The target was the regulatory protein GemA from Sphingobacteriaceae.

Target sequence: MARTYTTIFAICKAHQLDYKDVVREYTGGETDSLRSLTDYQVENLEARLKALSKGDFKPKPGDAQRKKFISLAGKMRWGTTTLQIVKALDNWCLKQKYRKKLNDLNEAELNVLLTVFEAKVYSQYLSGIHK

Starting antibody Fv, with VH and VL each numbered sequentially: VH: EVQLEQSGAELMKPGASVKISCKATGYSFPLQGIEWIKQRPGHSLEWIGEIGIYTGVAYYNEKVKGKVTFTADASSNTAYMQLSSLTSEDSAVYYCARGFSGFDYWGQGTTLTVSS VL: DIELTQSPATLSVTPGDSVSLSCRASQSVNKNLHWYQQKSHESPRLLIKYASTRESGIPSRFSGSGSGTDFTLSINSVETEDFGVYFCQQRYSLLATFGGGTKLDIK

All structures and binding outcomes came from computed models of the complex, and none was measured.

The first mutant combined VH Q32N and T55L. Gln32, in CDR-H1, had hydrogen-bonded to the backbone of target Glu25, and Thr55, in CDR-H2, had rested against target Arg48 and Leu52. Predicted binding was greatly reduced, and the starting design remained the running best. The mutant could not be placed reliably on the target. Asparagine may have been too short for the hydrogen bond, or leucine a poor neighbour for the charged arginine, but the effects could not be separated.

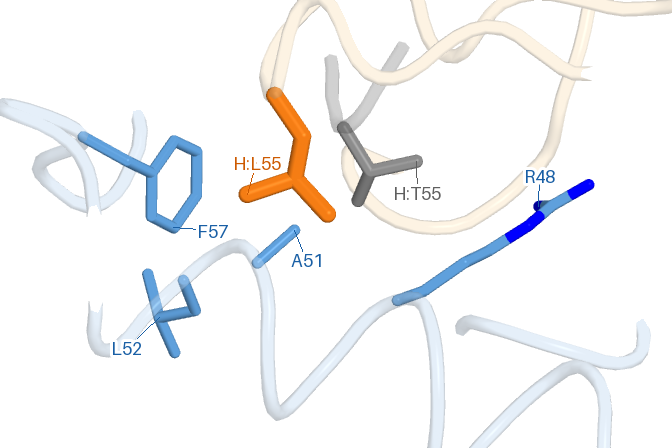
VH T55L beside target Arg48, Ala51, Leu52 and Phe57, with the old side chain gray, the new one orange and target residues blue. Dashes in these pictures mark polar contacts in a single prediction; a bond that most other predictions lack is treated as absent in the text.

VH F29M and L31T both changed CDR-H1. Phe29 had touched target Glu25, Ile70 and Thr82. Leu31 had nestled among the target's helical residues Val22, Glu25, Tyr26, Leu45, Arg48, Leu49 and Leu52, with its backbone hydrogen-bonded to Glu25 and Arg48. This mutant was expected to be a far weaker binder and was dropped. No dependable binding arrangement emerged. A small, polar threonine probably filled that largely hydrophobic pocket poorly, although losing the phenylalanine ring may also have mattered.

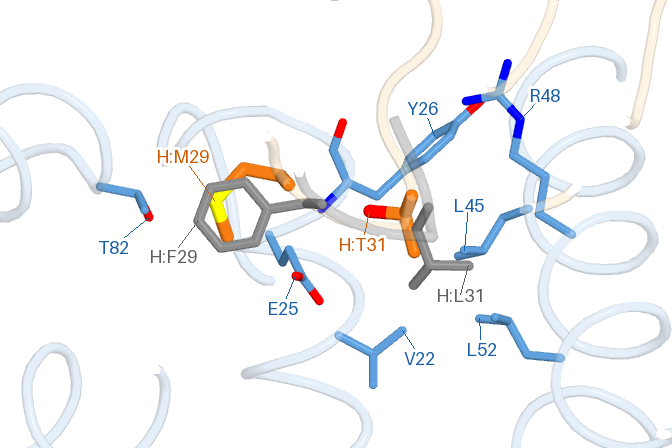
VH L31T and F29M with target Val22, Glu25, Tyr26, Leu45, Arg48, Leu52 and Thr82.

Next came VH A58T with VL L94H. Ala58, in CDR-H2, had made no consistent target contact, while Leu94, in CDR-L3, had leaned on target Tyr40. Predicted binding improved, and this mutant became the running best. VH Thr58 still had no regular partner, but VL His94 reached both Tyr40 and Asn44 of the target. Elsewhere, VH Glu1 gained a backbone hydrogen bond with target Asp90, and VH Glu50 lost its bond to target Asn44. A polar ring plausibly suited the tyrosine and asparagine better than leucine had, though neither edit was tested alone.

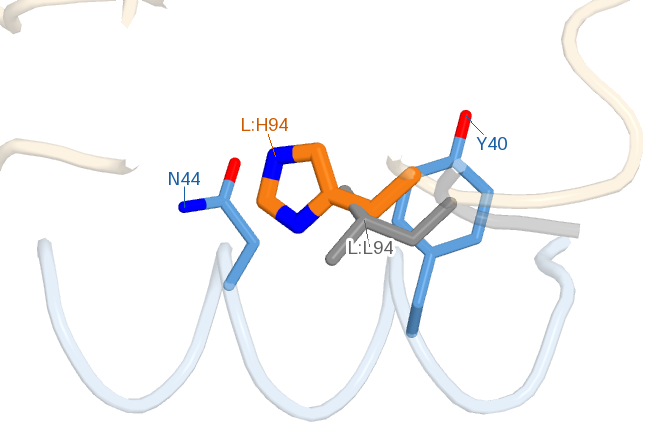
VL L94H next to target Tyr40 and Asn44.

VH T55D replaced the threonine lying against target Arg48 and Leu52. The edit was predicted to boost binding and was carried into the running best. Asp55 kept both contacts and added a salt bridge to Arg48, the likely source of the gain: a short acidic side chain could pair with the arginine while adding little bulk. CDR-H1 also adjusted, with VH Phe29 reaching target Gly28, VH Pro30 moving from target Leu52 to Glu25, and VH Leu31 losing its backbone bond to that glutamate.

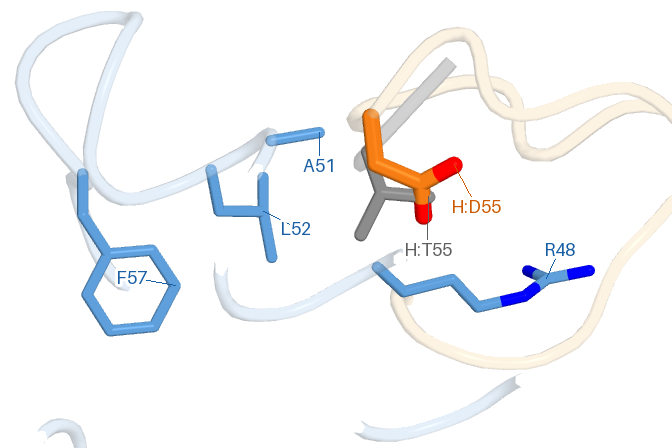
VH T55D among target Arg48, Ala51, Leu52 and Phe57.

VH G52D put another aspartate in CDR-H2, where glycine had only grazed target Arg48. Predicted binding was much weaker than for the running best, so Gly52 stayed. The modelling gave no trustworthy placement of the antibody. Glycine fits tight spaces and allows unusual backbone angles, so a side chain here may have crowded or distorted the loop, whatever its attraction to the arginine.

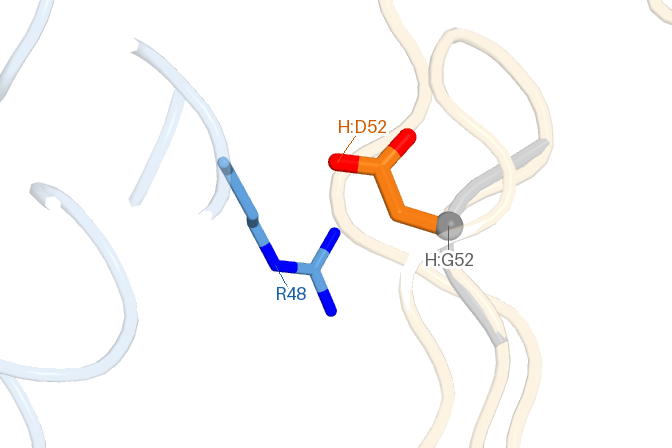
VH G52D near target Arg48, with the mutant laid onto the earlier design's pose.

VH D55S was then paired with VL H94A. Asp55 had contacted target Leu52 and formed the salt bridge to Arg48, and His94 had lain against target Tyr40 and Asn44. The pair was predicted to diminish binding and was not kept. VH Ser55 touched the same neighbours without the charge pairing, and VL Ala94 reached only Tyr40. Either loss could have accounted for the decline.

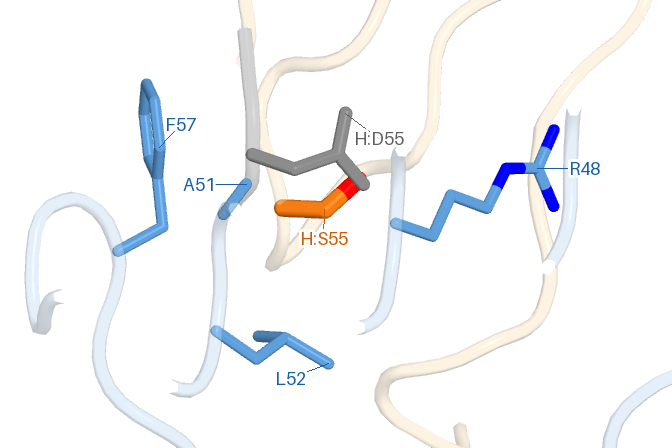
VH D55S with target Arg48, Ala51, Leu52 and Phe57.

Another CDR-H1 mutant carried VH Y27Q and L31D. In the running best, Tyr27 had just brushed target Asn103, whereas Leu31 had packed against target Val22, Glu25 and Tyr26 and made a backbone hydrogen bond with Arg48. Predicted binding was sharply reduced, and both edits were discarded. The geometry of the complex was too uncertain to show new contacts. Burying a carboxylate among hydrophobic residues, close to target Glu25, was a likely penalty, but Y27Q could have contributed.

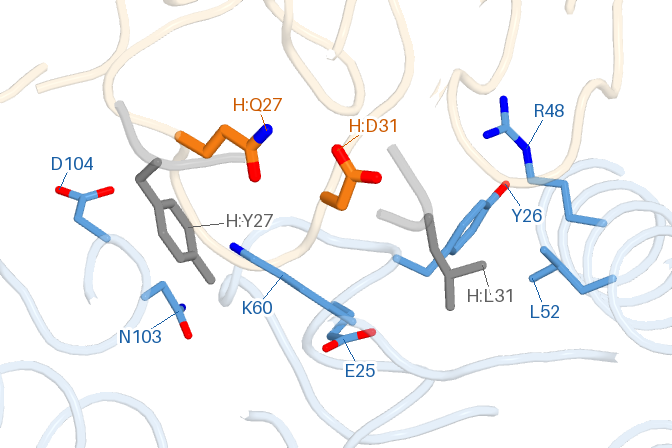
VH L31D and Y27Q laid onto the earlier design's pose, with target residues including Glu25, Tyr26, Arg48 and Asn103.

VH G26W and Y54R altered two lightly engaged positions. Gly26, in CDR-H1, had skimmed target Asp104, and Tyr54, in CDR-H2, had skimmed target Leu52. Predicted binding was essentially unchanged, and the running best stood. The antibody shifted on the target, with VH Trp26 making a backbone hydrogen bond with target Asn103 and VH Arg54 faintly touching target Leu52, Asp56 and Lys58. These additions may have been offset as VH Phe29 left target Gly28 and VH Pro30 left target Glu25.

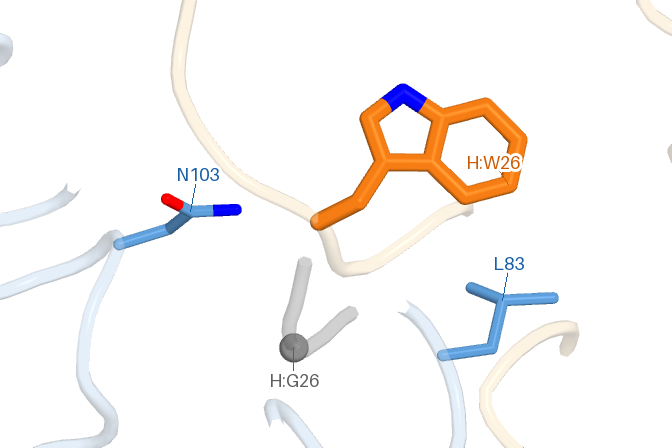
VH G26W near target Leu83 and Asn103, with the old binder laid onto the new pose.

VL S93W enlarged a CDR-L3 serine that had made only glancing contact with target Tyr40. The mutant was expected to be a weaker binder and was set aside. Trp93 found no lasting partner, VL Arg91 lost a backbone hydrogen bond with target Tyr40, and VL His94 lost contact with target Asn44. The bulky ring probably disturbed its loop, at a cost that new hydrogen bonds from VH Gln32 and Glu50 did not repay.

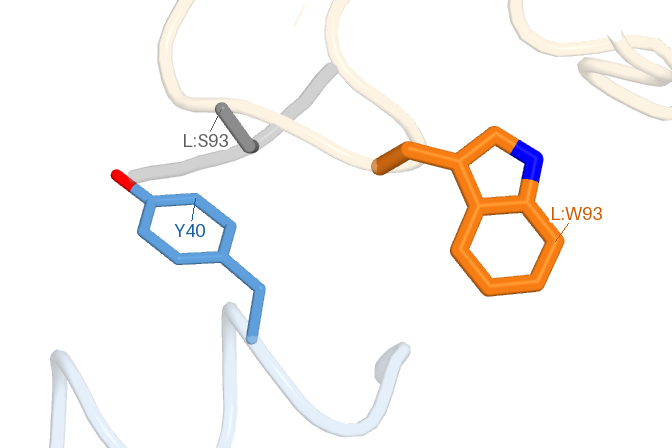
VL S93W beside target Tyr40.

VH D55S was next made alone, at the aspartate that had touched target Leu52 and paired with Arg48. Predicted binding was weaker, so Asp55 was retained. Serine again kept both neighbours but could not form the salt bridge. This supported the inference that negative charge mattered here, since neutral serine and threonine both fell short of aspartate. It also meant that VL H94A was not needed to explain the earlier paired result.

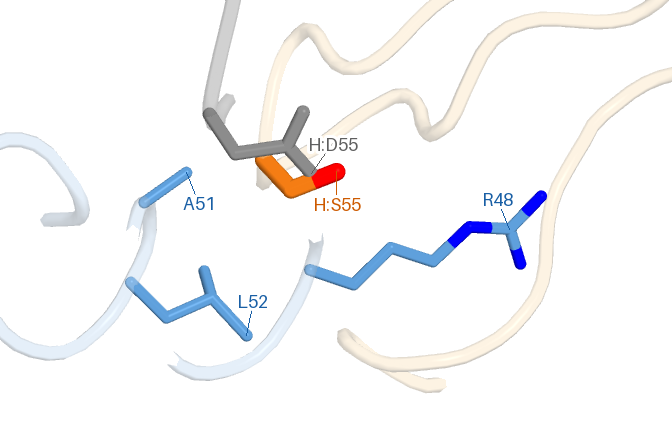
VH D55S against target Arg48, Ala51 and Leu52.

VH Y54L exchanged the tyrosine that had lightly touched target Leu52 for a smaller aliphatic residue. The edit was predicted to diminish binding severely and was rejected. Leu54 made no persistent target contact, and VL His94 slipped away from target Asn44. These small changes did not explain so large an effect, especially as arginine had been tolerated here alongside VH G26W.

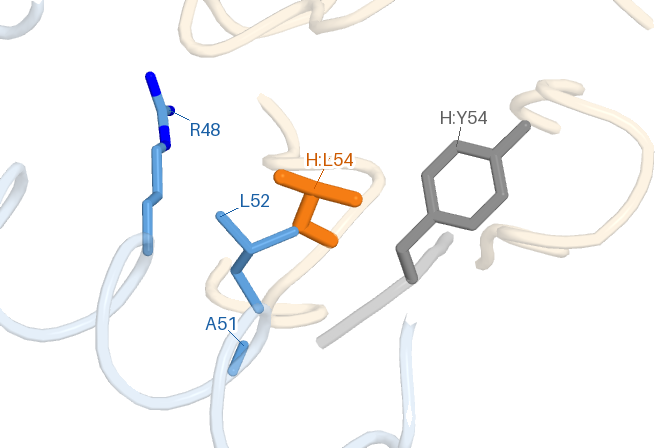
VH Y54L with target Arg48, Ala51 and Leu52.

VH Q32R came together with VL S93A. Gln32 had loosely bordered target Glu25, Tyr26, Thr27, Gly28 and Arg48, and Ser93 had grazed target Tyr40. Predicted binding was far weaker, leaving the running best in place. VH Arg32 only brushed target Tyr26, Thr27 and Gly28, while VL Ala93 stayed marginally in touch with Tyr40. Although hydrogen bonds formed elsewhere, VH Leu31 lost its packing with target Glu25, as did VL Tyr50 with target Glu30. A long, charged arginine may have fitted badly, but its effect was not isolated.

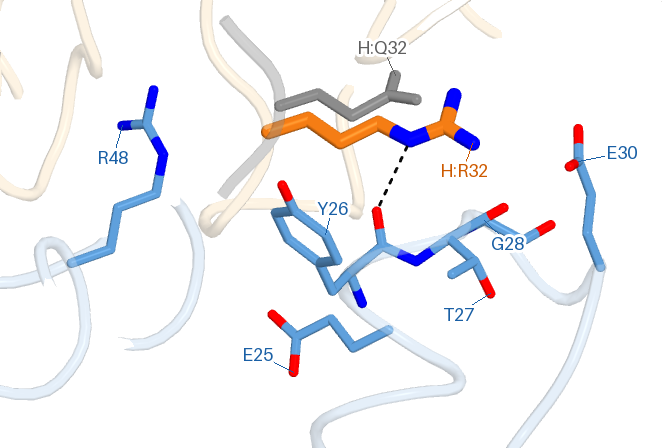
VH Q32R among target Glu25, Tyr26, Thr27, Gly28, Glu30 and Arg48.

The next mutant carried VH S28T and E50Y. Ser28, in CDR-H1, had lacked a regular target partner, while Glu50, in CDR-H2, had formed a second salt bridge to target Arg48. A much weaker binder was predicted, and neither edit was kept. VH Thr28 remained unengaged, and VH Tyr50 lay against the arginine without balancing its charge. CDR-L3 also lost contacts with target Tyr40 and Asn44. The missing salt bridge seemed the likeliest cause, though the paired edits left this unproven.

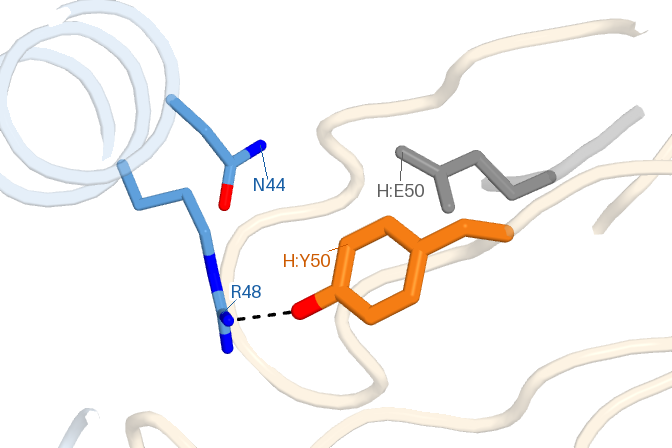
VH E50Y near target Asn44 and Arg48.

VH L31Y placed an aromatic ring where leucine had contacted target Val22, Glu25 and Tyr26 and made a backbone hydrogen bond with Arg48. Predicted binding was about the same, and the running best kept leucine. Tyr31 preserved those interactions and extended to target Leu49 and Leu52, while VH Phe29 lost contact with target Glu25. The pocket apparently accepted another large, mostly hydrophobic residue, but wider contact brought no evident advantage.

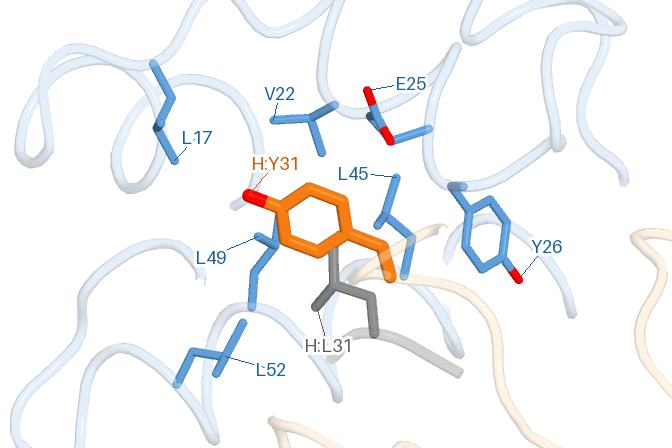
VH L31Y among target Leu17, Val22, Glu25, Tyr26, Leu45, Leu49 and Leu52.

VH F100L was combined with VL Y92E. Phe100, in CDR-H3, had pressed against target Tyr26, Thr27, Glu30 and Gln41, and Tyr92, in CDR-L3, had scarcely reached target Tyr40. Predicted binding was stronger, and both edits entered the running best. VH Leu100 kept all of those partners except Glu30, and VL Glu92 remained at the fringe of Tyr40. VH Gln32 gained a hydrogen bond to the backbone of target Tyr26, and VL Arg91 settled against target Tyr40. Smaller side chains may have let the neighbouring residues seat better, but neither edit could be credited alone.

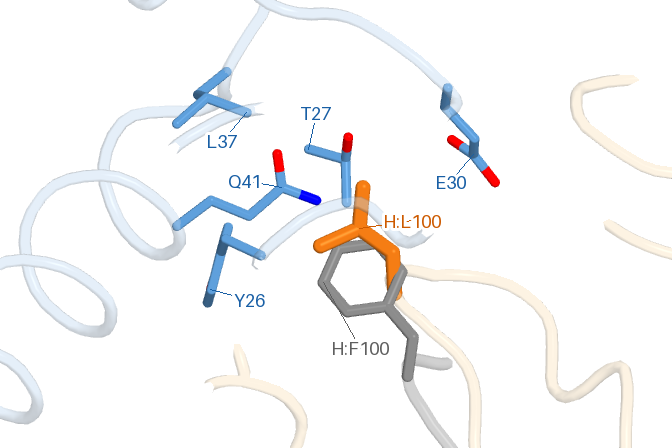
VH F100L with target Tyr26, Thr27, Glu30, Leu37 and Gln41.

VH Y59F and S101D followed. Tyr59, in CDR-H2, had hydrogen-bonded to target Asn44, and Ser101, in CDR-H3, had lightly met target Tyr40 and Gln41. Predicted binding was reduced, so the pair was dropped. Lacking the hydroxyl, VH Phe59 merely rested on Asn44. VH Asp101 gained hydrogen bonds to Tyr40 and Gln41, but VL Tyr50 lost both its hydrogen bond and its packing with target Glu30. The new polar contacts were apparently worth less than those given up.

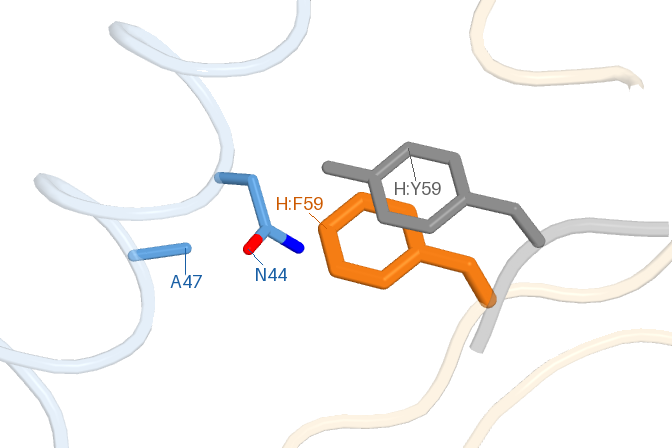
VH Y59F beside target Asn44 and Ala47.

VH F29S was tried with VL H94L. Phe29 had lain against target Glu25 and Thr82, and His94 against target Tyr40 and Asn44. This mutant was expected to bind more weakly than the running best and was not adopted. The antibody changed position, and VH Ser29 touched Glu25 and hydrogen-bonded to its backbone but no longer reached Thr82. VL Leu94 retained only Tyr40. The lost contact at either position may have been responsible.

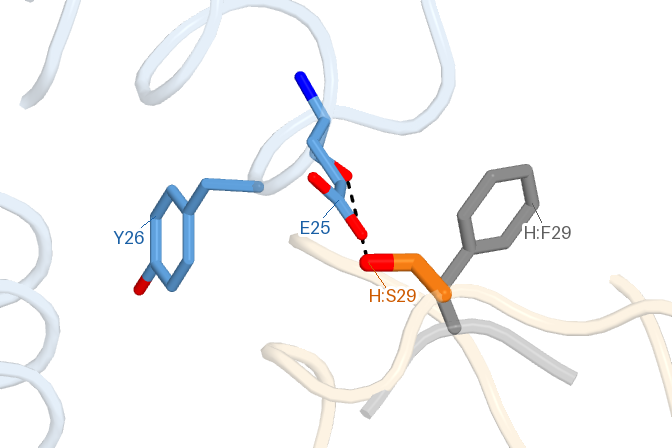
VH F29S near target Glu25 and Tyr26, with the old binder laid onto the new pose.

The best design overall carried VH T55D, A58T and F100L with VL Y92E and L94H. Its predicted binding was far stronger than that of the starting design, and its interface was modelled with moderate confidence.

Final design: VH: EVQLEQSGAELMKPGASVKISCKATGYSFPLQGIEWIKQRPGHSLEWIGEIGIYDGVTYYNEKVKGKVTFTADASSNTAYMQLSSLTSEDSAVYYCARGLSGFDYWGQGTTLTVSS VL: DIELTQSPATLSVTPGDSVSLSCRASQSVNKNLHWYQQKSHESPRLLIKYASTRESGIPSRFSGSGSGTDFTLSINSVETEDFGVYFCQQRESHLATFGGGTKLDIK

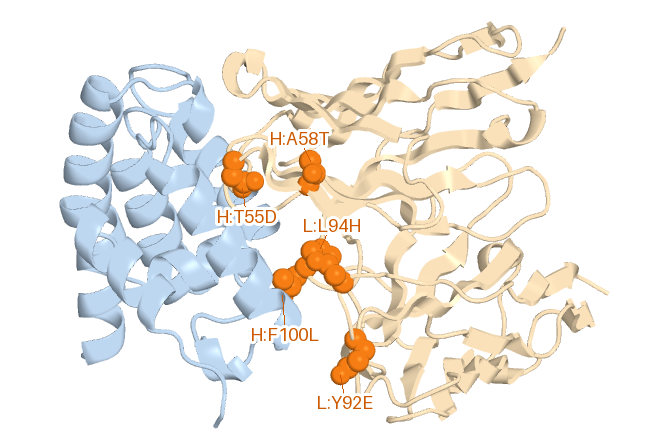
The whole final complex, with the target pale blue, the binder pale orange and side chains that differ from the start as orange spheres.

Against GemA, the predictions favored acidic side chains at VH 50 and 55, both paired with target Arg48, and the evidence was cleanest for Asp55. They favored a large, mostly hydrophobic residue at VH 31, leucine or tyrosine, against target Tyr26 and Leu49. Beside it, the preferred design kept VH Phe29 on target Glu25 and Thr82, and VH Gln32 bonded to the target backbone. Paired edits suggested leucine at VH 100, facing target Tyr26, Thr27 and Gln41, together with glutamate at VL 92, and histidine at VL 94 across target Tyr40 and Asn44. Polar groups completed the interface, with VH Tyr59 bonded to target Asn44, and VL Lys49 and Tyr50 engaging target Glu30.

The predictions disfavored aspartate at VH 52, leucine at VH 54, serine at VH 55 and tryptophan at VL 93, each tested alone. Less directly, they argued against small polar or acidic residues at VH 31 and against replacing VH Phe29, Gln32 or Glu50. Overall, they favored matching the charge of target Arg48 and filling the neighbouring hydrophobic pocket without crowding the surrounding antibody loops.